Client: My target is a nucleotidyltransferase family protein from Enterobacteriaceae: MTYGIIILAAGTGRRYRQSGGSGEKLLAHYPDAAGNPQPLLALTLANACETAMPVRVVCRPENAEIQALVQRAGAQTTLLASRGSGESIAAGVKAMPDMDGWLIVPGDMGWVTAQDYLRVSQALNQGHHQVRLACANKPGHPVGFTADYRQALMALSGDDGAKRLLNRETLLILQAPERVIRDADWFRAQD

The starting minibinder is: QDSEDFFEEAFEKFLEEFFELFEDFLQLASKHGNPKSFFRYFKDFIEDFLFYFFEFIKQLFRYQQ

Here is the predicted structure of the unmutated complex.
Amino acid sequence: MTYGIIILAAGTGRRYRQSGGSGEKLLAHYPDAAGNPQPLLALTLANACETAMPVRVVCRPENAEIQALVQRAGAQTTLLASRGSGESIAAGVKAMPDMDGWLIVPGDMGWVTAQDYLRVSQALNQGHHQVRLACANKPGHPVGFTADYRQALMALSGDDGAKRLLNRETLLILQAPERVIRDADWFRAQD
Amino acid sequence: QDSEDFFEEAFEKFLEEFFELFEDFLQLASKHGNPKSFFRYFKDFIEDFLFYFFEFIKQLFRYQQ
Repeated sequence: MTYGIIILAAGTGRRYRQSGGSGEKLLAHYPDAAGNPQPLLALTLANACETAMPVRVVCRPENAEIQALVQRAGAQTTLLASRGSGESIAAGVKAMPDMDGWLIVPGDMGWVTAQDYLRVSQALNQGHHQVRLACANKPGHPVGFTADYRQALMALSGDDGAKRLLNRETLLILQAPERVIRDADWFRAQD
Repeated sequence: QDSEDFFEEAFEKFLEEFFELFEDFLQLASKHGNPKSFFRYFKDFIEDFLFYFFEFIKQLFRYQQ
């Protein structure tokens, strides 16, 4: 069983700027595990690439700095002038045709660890078709789907992303530490 | 009886999660084979183990209420 990781990095950053952020959200610097400042997307990439699963970042064609960062991490890009996360997920799935499933994570969730990805992939291996991490009542990432969802994922459009495909009767929710709900907005609120 | 069944189910779930965490740690440590990465993966494993152990304890405490 081989799963691909899709990192969503084609957003315009509107919510981040409306909350007081400046510049490109995914390029703002945050401390890595050793305390060294790194671009947020680099944290996300490092954790995903540690799994040894294929990693693909959906990012905008005009974001040359993000594209270069992905290349330096040894991951692949899919270029899309995306209008929403559904469209981005669809593009990522279409670009990874030989996978038995996909793990989906926003690019600004730099604290999701390699073990978090492996927990999701192992649950898919055990026969669950939809898997998500959560902390208490808050939904987290990654969100994983088996290839049974290939056509549904490729048909996604709009801003709801994979949420529309999640089925309460099918979805396995795994409880996890707070890091799986931590994004750039969460980290800024700590200040 | 019912409390023994609850404990057994909660403990079996905890053990399953523990063995999955341990297998994940071994997979990461074996693939990245340097001492600094090993220490980081071991630290992550210990932190996650403690998280799931306390979740198990909280389940038992809530049941006793």

How does it sit?

Consultant: Every structure and binding effect here is computed, not measured. The binder's first helix lies against target Ala114, Gln115, Leu118 and Gln122. Its loop and second helix meet target Glu50, and that helix continues past target Arg119, Gln175 and Arg179.

Client: Binder Asp48, in the second helix, pairs with target Arg179 but sits near the like-charged Asp116. Would you expect p.Asp48Glu to give a stronger or weaker binder?

Consultant: Weaker, by prediction, with no reliable placement. The longer side chain keeps the charge and may fit less well.

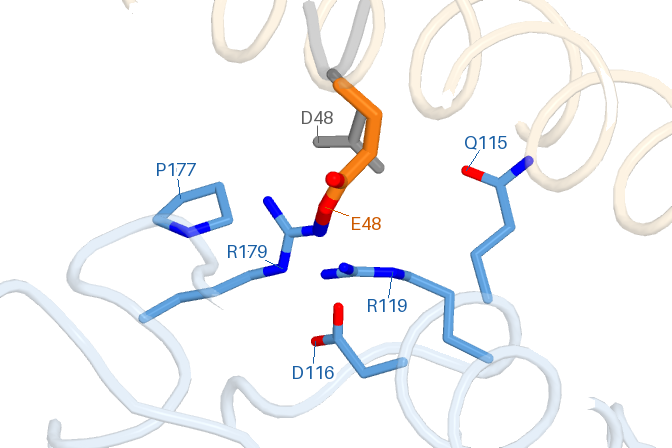
Mutation p.Asp48Glu near target Asp116 and Arg179, with the old side chain gray, the new orange and target residues blue. In every panel, a dashed line is a polar contact in that particular model; the text follows the consensus of the predictions, so the two can differ.

Client: First-helix Asp24 touches target Gln115 and Leu118 and hydrogen-bonds to Gln122. Does p.Asp24Ile tighten or loosen the modelled complex?

Consultant: It tightens it greatly, making this design the parent. Ile24 contacts all three plus target Arg119, though binder Leu21 loses Gln115. A hydrophobic side chain probably suits Leu118 and its neighbours' carbon stems better than a charge.

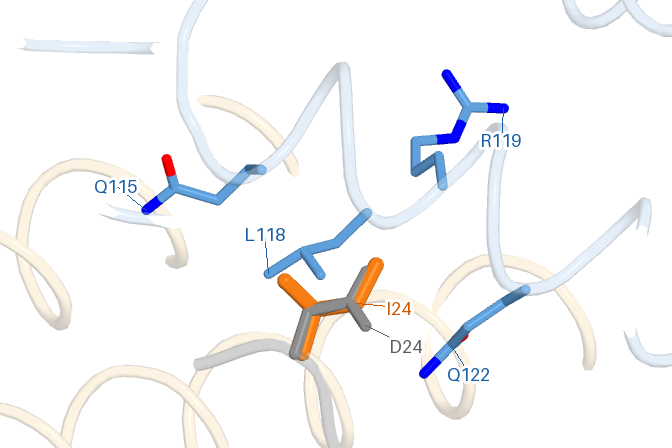
Mutation p.Asp24Ile beside target Gln115, Leu118, Arg119 and Gln122.

Client: First-helix Glu9 has no lasting target contact. Is predicted binding better after p.Glu9Lys?

Consultant: About unchanged, so the parent stays. Lys9 finds no partner either, which may be why reversing the charge matters little.

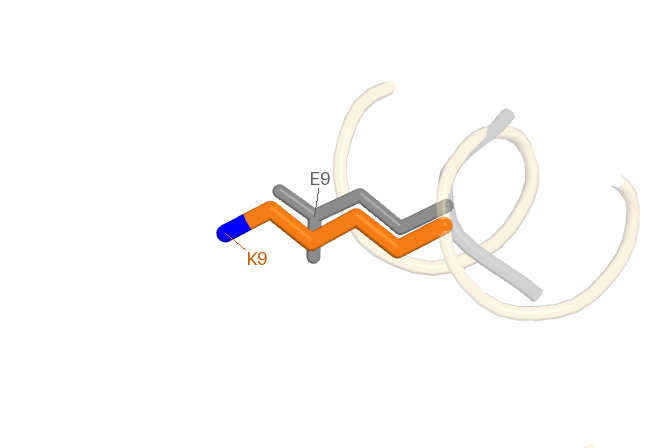
Mutation p.Glu9Lys, with no target residue nearby.

Client: Binder Glu17 is free of the target, Asp44 grazes target Gln115, Asp48 pairs with Arg179, and Tyr52 hydrogen-bonds to Arg119 and Gln175. Is p.Glu17Lys/p.Asp44Glu/p.Asp48Thr/p.Tyr52Gly a stronger binder?

Consultant: Yes, predicted stronger, and all four carry forward. Glu44 reaches target Thr113 and makes a backbone hydrogen bond with Gln115, while Thr48 bonds to Gln115 and Arg179. Lys17 skims target Leu174, and Gly52 loses contact. Removing repulsion near target Asp116 may help, but no mutation can be credited alone.

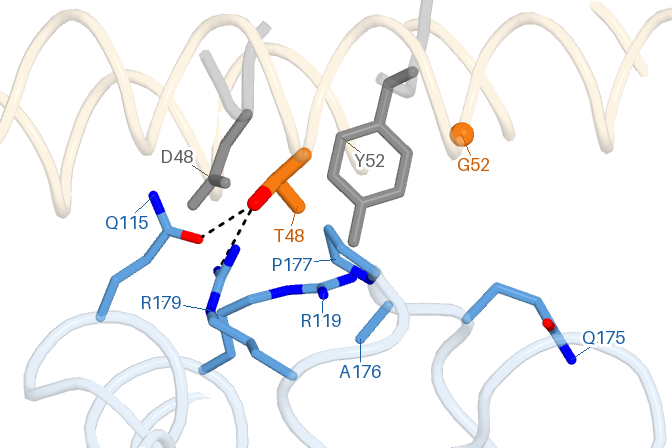
Mutations p.Asp48Thr/p.Tyr52Gly near target Gln115, Arg119, Gln175 and Arg179.

Client: On the first helix, Glu20 meets target Gln122 and Gln126, Ile24 and Leu28 cover target Leu118, and Lys31 bonds to target Thr51's backbone. Would p.Glu20Tyr/p.Ile24Ser/p.Leu28Arg/p.Lys31Glu bind more strongly or weakly?

Consultant: Far more weakly in the prediction, which cannot place it reliably. Making two central hydrophobic residues polar is a plausible cause.

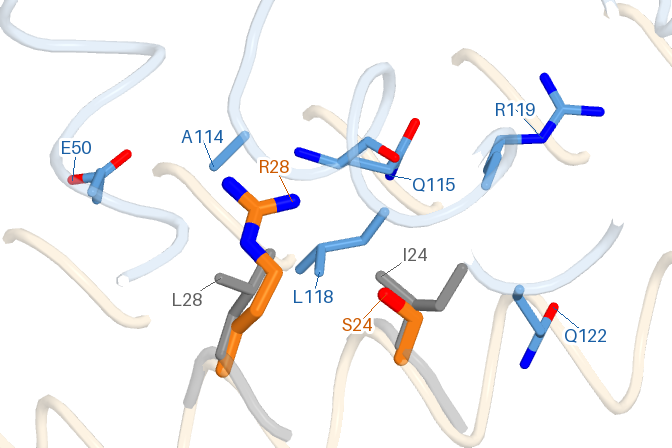
Mutations p.Leu28Arg/p.Ile24Ser overlaid on the parent's pose, near target Ala114, Gln115 and Leu118.

Client: Binder loop residue His32 rests on target Glu50 and bonds to its backbone, while binder Phe45 brushes target Gln115. Does p.His32Phe/p.Phe45Ala tighten or loosen the modelled complex?

Consultant: It loosens it sharply, leaving the arrangement uncertain. Phenylalanine cannot make histidine's side-chain hydrogen bond, and alanine might weaken the binder's own packing.

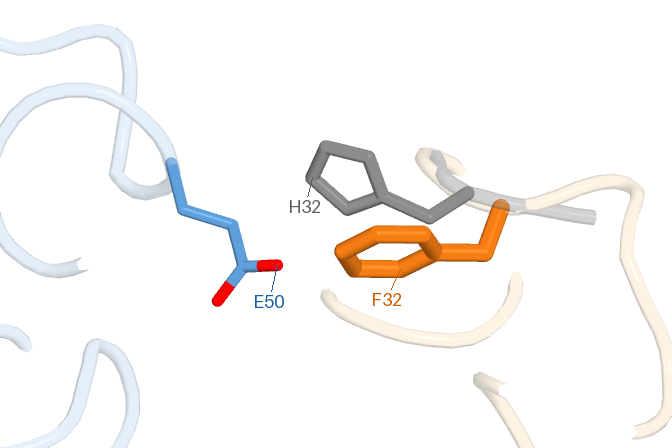
Mutation p.His32Phe overlaid on the parent's pose, beside target Glu50.

Client: Second-helix Glu44 engages target Thr113 and Gln115. Is binding better after p.Glu44Ile?

Consultant: No, it is predicted to be much worse, without a dependable docking. This spot may favor glutamate's flexible, polar side chain.

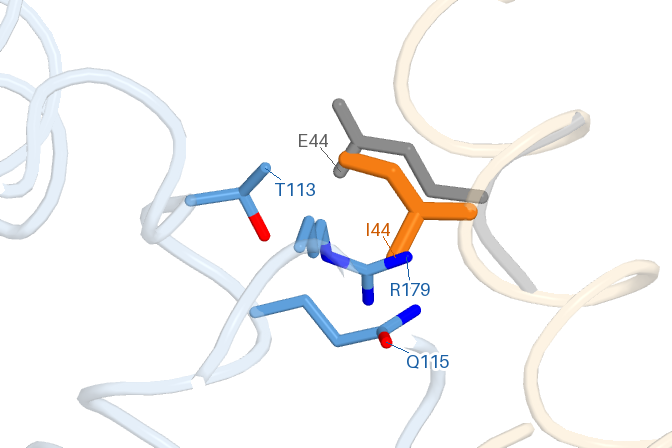
Mutation p.Glu44Ile overlaid on the parent's pose, near target Thr113 and Gln115.

Client: Starting from those same contacts, is p.Glu44Tyr a stronger binder?

Consultant: No, far weaker as modelled, again with no clear placement. Tyrosine can hydrogen-bond, but its bulky ring probably cannot reproduce glutamate's geometry.

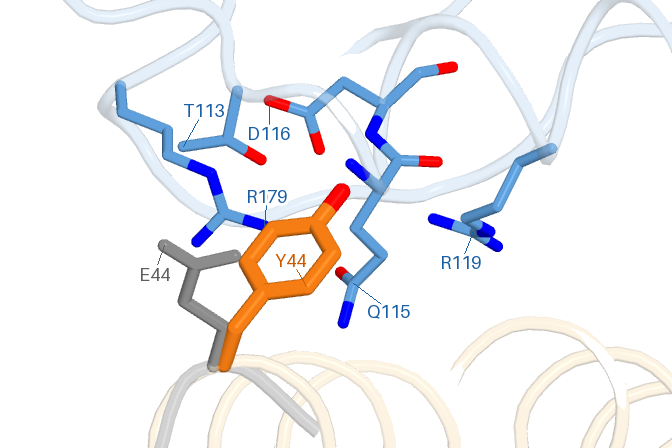
Mutation p.Glu44Tyr overlaid on the parent's pose, near target Thr113, Gln115 and Asp116.

Client: Binder Ser3 lies off the interface, Leu21 touches target Gln115 and Arg119, Tyr41 bonds to target Glu50, and Glu44 sits as before. Would you call p.Ser3Leu/p.Leu21Asn/p.Tyr41Phe/p.Glu44Ile stronger or weaker?

Consultant: Weaker, by prediction. Leu3 stays free, Asn21 bonds to Arg119, and Phe41 touches Glu50 without bonding to it. Binder Thr48 also loses its Gln115 bond, and these losses may contribute. Ile44 does rest against target Thr113 and Gln115, so isoleucine can fit. The contacts don't explain why it fares worse alone.

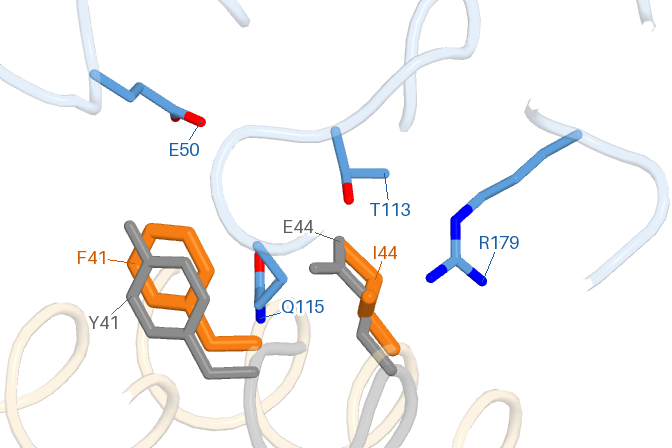
Mutations p.Glu44Ile/p.Tyr41Phe near target Glu50, Thr113 and Gln115.

Client: Binder Leu28 covers target Ala114, Gln115 and Leu118. Binder Glu44, Glu47 and Glu55 meet target Thr113, Arg179 and Gln175, respectively. Does p.Leu28Lys/p.Glu44Gln/p.Glu47Asp/p.Glu55Leu tighten or loosen the computed complex?

Consultant: It loosens it greatly, and no trustworthy arrangement emerges. Lysine's charge on a hydrophobic patch is one suspect among the four.

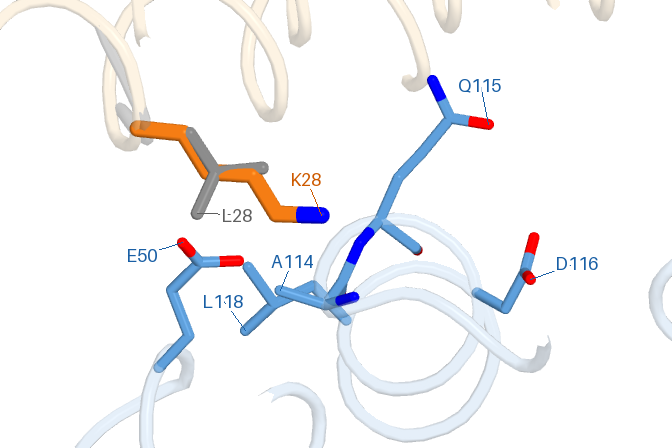
Mutation p.Leu28Lys overlaid on the parent's pose, near target Ala114, Gln115 and Leu118.

Client: With binder Leu28 on that patch and His32 on target Glu50, is binding better after p.Leu28Tyr/p.His32Glu?

Consultant: No, much worse in the model, and its position is unresolved. Tyrosine may crowd the patch, and glutamate may repel Glu50.

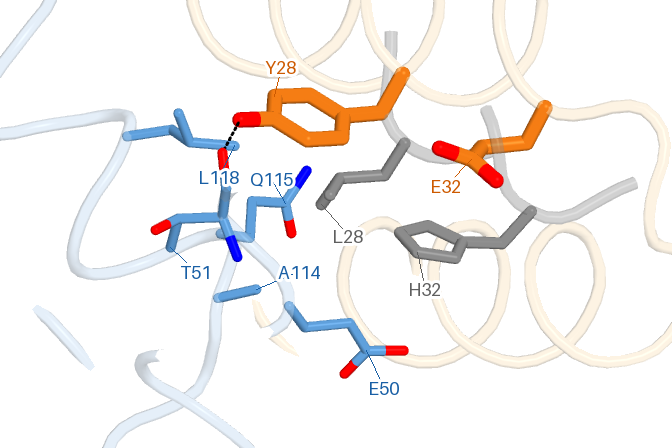
Mutations p.Leu28Tyr/p.His32Glu near target Glu50, Ala114 and Leu118.

Client: Binder Lys17 skims target Leu174, and Lys31 bonds to target Thr51's backbone. Is p.Lys17Phe/p.Lys31Leu a stronger binder?

Consultant: Yes, predicted stronger, and it becomes the parent. Phe17 lies against target Arg119 and Leu31 against target Ala52, although binder Glu47 loses its salt bridge to Arg179. Extending the first helix's hydrophobic face probably helps, through either mutation or both.

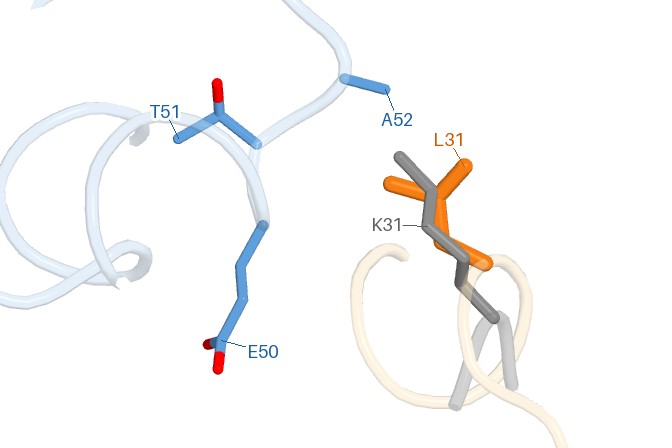
Mutation p.Lys31Leu near target Glu50, Thr51 and Ala52.

Client: Binder Leu21 now touches only target Gln115. Would p.Leu21Asn make a stronger or weaker binder?

Consultant: Weaker, as computed. Asn21 contacts target Arg119 instead, and the binder loses hydrogen bonds to target Gln122 and Thr113. Leucine may help seat the helix for those bonds.

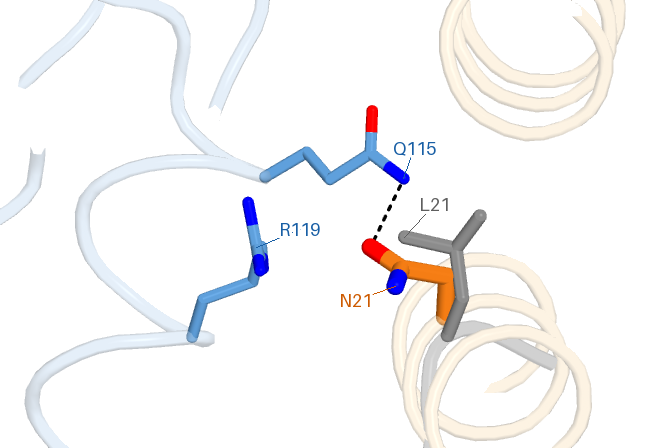
Mutation p.Leu21Asn beside target Gln115 and Arg119.

Client: Second-helix Gln59 has no regular target partner. Does p.Gln59Glu tighten or loosen the complex?

Consultant: Neither; modelled binding is comparable, presumably because Glu59 also stays off the interface. The parent is kept.

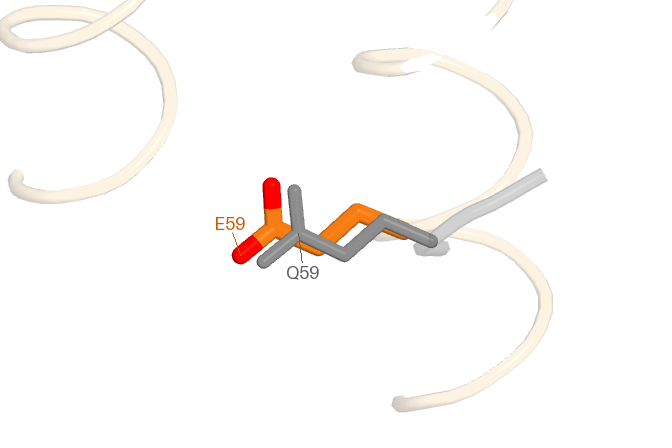
Mutation p.Gln59Glu, with no target residue nearby.

Client: Binder Glu20 and Glu23 bond to target Gln122, Ile24 sits between target Gln115 and Gln122, and Arg40 pairs with target Glu50. Is binding better after p.Glu20Gln/p.Glu23His/p.Ile24Leu/p.Arg40Leu?

Consultant: No, it is predicted to be far worse. Gln20 and His23 make no hydrogen bonds to the target, Leu24 misses Gln115, and Leu40 gives up the salt bridge. The losses probably add up.

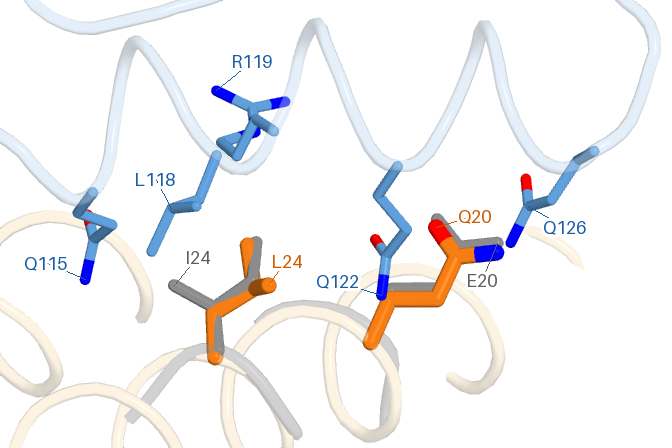
Mutations p.Ile24Leu/p.Glu20Gln near target Gln115, Leu118, Gln122 and Gln126.

Client: Binder Ile24, Leu28 and Glu44 all touch target Gln115, and His32 rests on target Glu50. Is p.Ile24Ser/p.Leu28Phe/p.His32Arg/p.Glu44Asp stronger?

Consultant: No, far weaker in the model. Ser24, Arg32 and Asp44 hydrogen-bond to target Gln122, Glu50 and Thr113, respectively, and Phe28 touches target Ala114 and Leu118. None contacts Gln115, suggesting that these bonds cannot replace the lost packing.

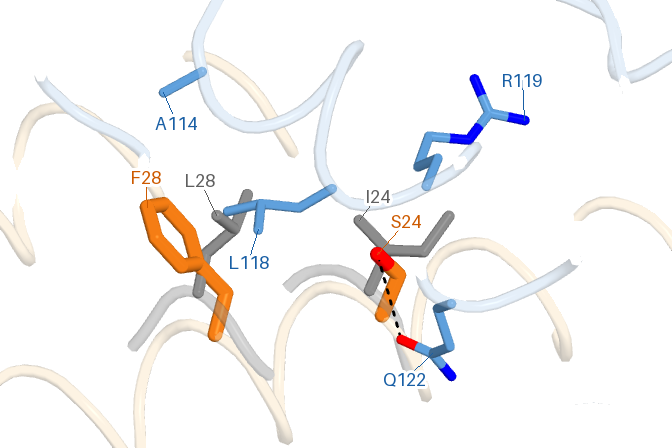
Mutations p.Leu28Phe/p.Ile24Ser near target Ala114, Leu118 and Gln122, with the parent overlaid on the new pose.

Client: Binder Leu21, Leu28 and Glu44 share target Gln115, while Glu23 bonds to target Gln122. Would p.Leu21His/p.Glu23Ser/p.Leu28Gln/p.Glu44Thr be stronger or weaker?

Consultant: Much weaker, by prediction, with no convincing placement. Replacing two leucines with polar residues while shortening two glutamates probably costs both packing and hydrogen bonds.

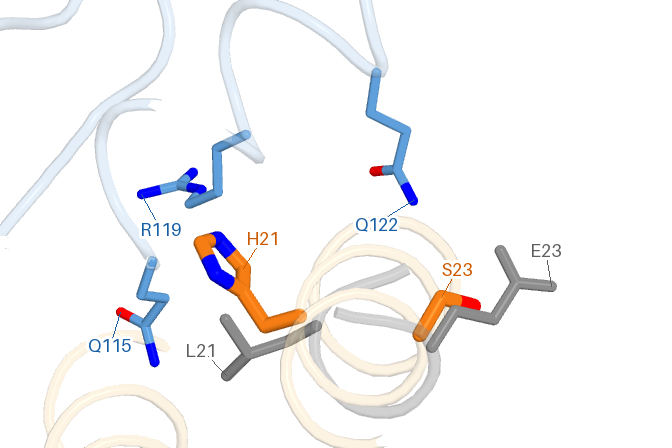
Mutations p.Leu21His/p.Glu23Ser overlaid on the parent's pose, near target Gln115, Arg119 and Gln122.

Client: Which design is best overall?

Consultant: The one carrying p.Glu17Phe/p.Asp24Ile/p.Lys31Leu/p.Asp44Glu/p.Asp48Thr/p.Tyr52Gly relative to the start. It is predicted to bind far better, with a confidently modelled interface: QDSEDFFEEAFEKFLEFFFELFEIFLQLASLHGNPKSFFRYFKEFIETFLFGFFEFIKQLFRYQQ

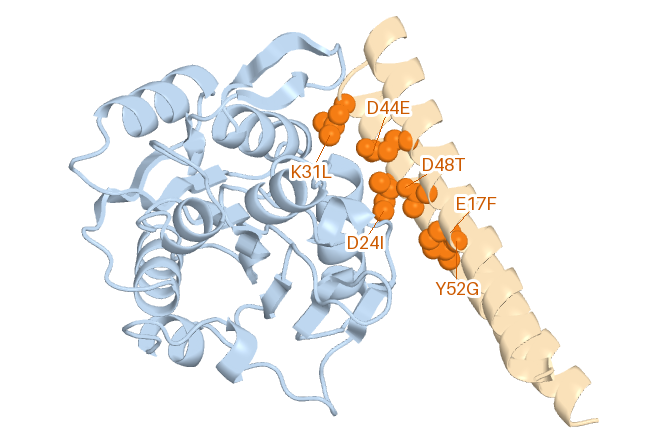
The final complex, with the target pale blue, the binder pale orange and side chains that differ from the start as orange spheres.

Client: So what does this target want from a binder?

Consultant: The predictions favor a hydrophobic stripe of binder Leu21, Ile24 and Leu28 over target Ala114, Gln115 and Leu118, extended by Phe17 on target Arg119 and Leu31 on target Ala52. Within it, Ile24 and Leu21 have support from single mutations.

Around the stripe, they favor polar partners: binder Glu20 and Glu23 for target Gln122; His32, Arg40 and Tyr41 for Glu50; Glu44 for Thr113 and Gln115; and Thr48 for Gln115 and Arg179.

They disfavor isoleucine or tyrosine at binder position 44, asparagine at 21 and glutamate at 48. Evidence from combined mutations also argues against serine at 24, polar or aromatic residues at 28, and disturbing the partners of target Glu50.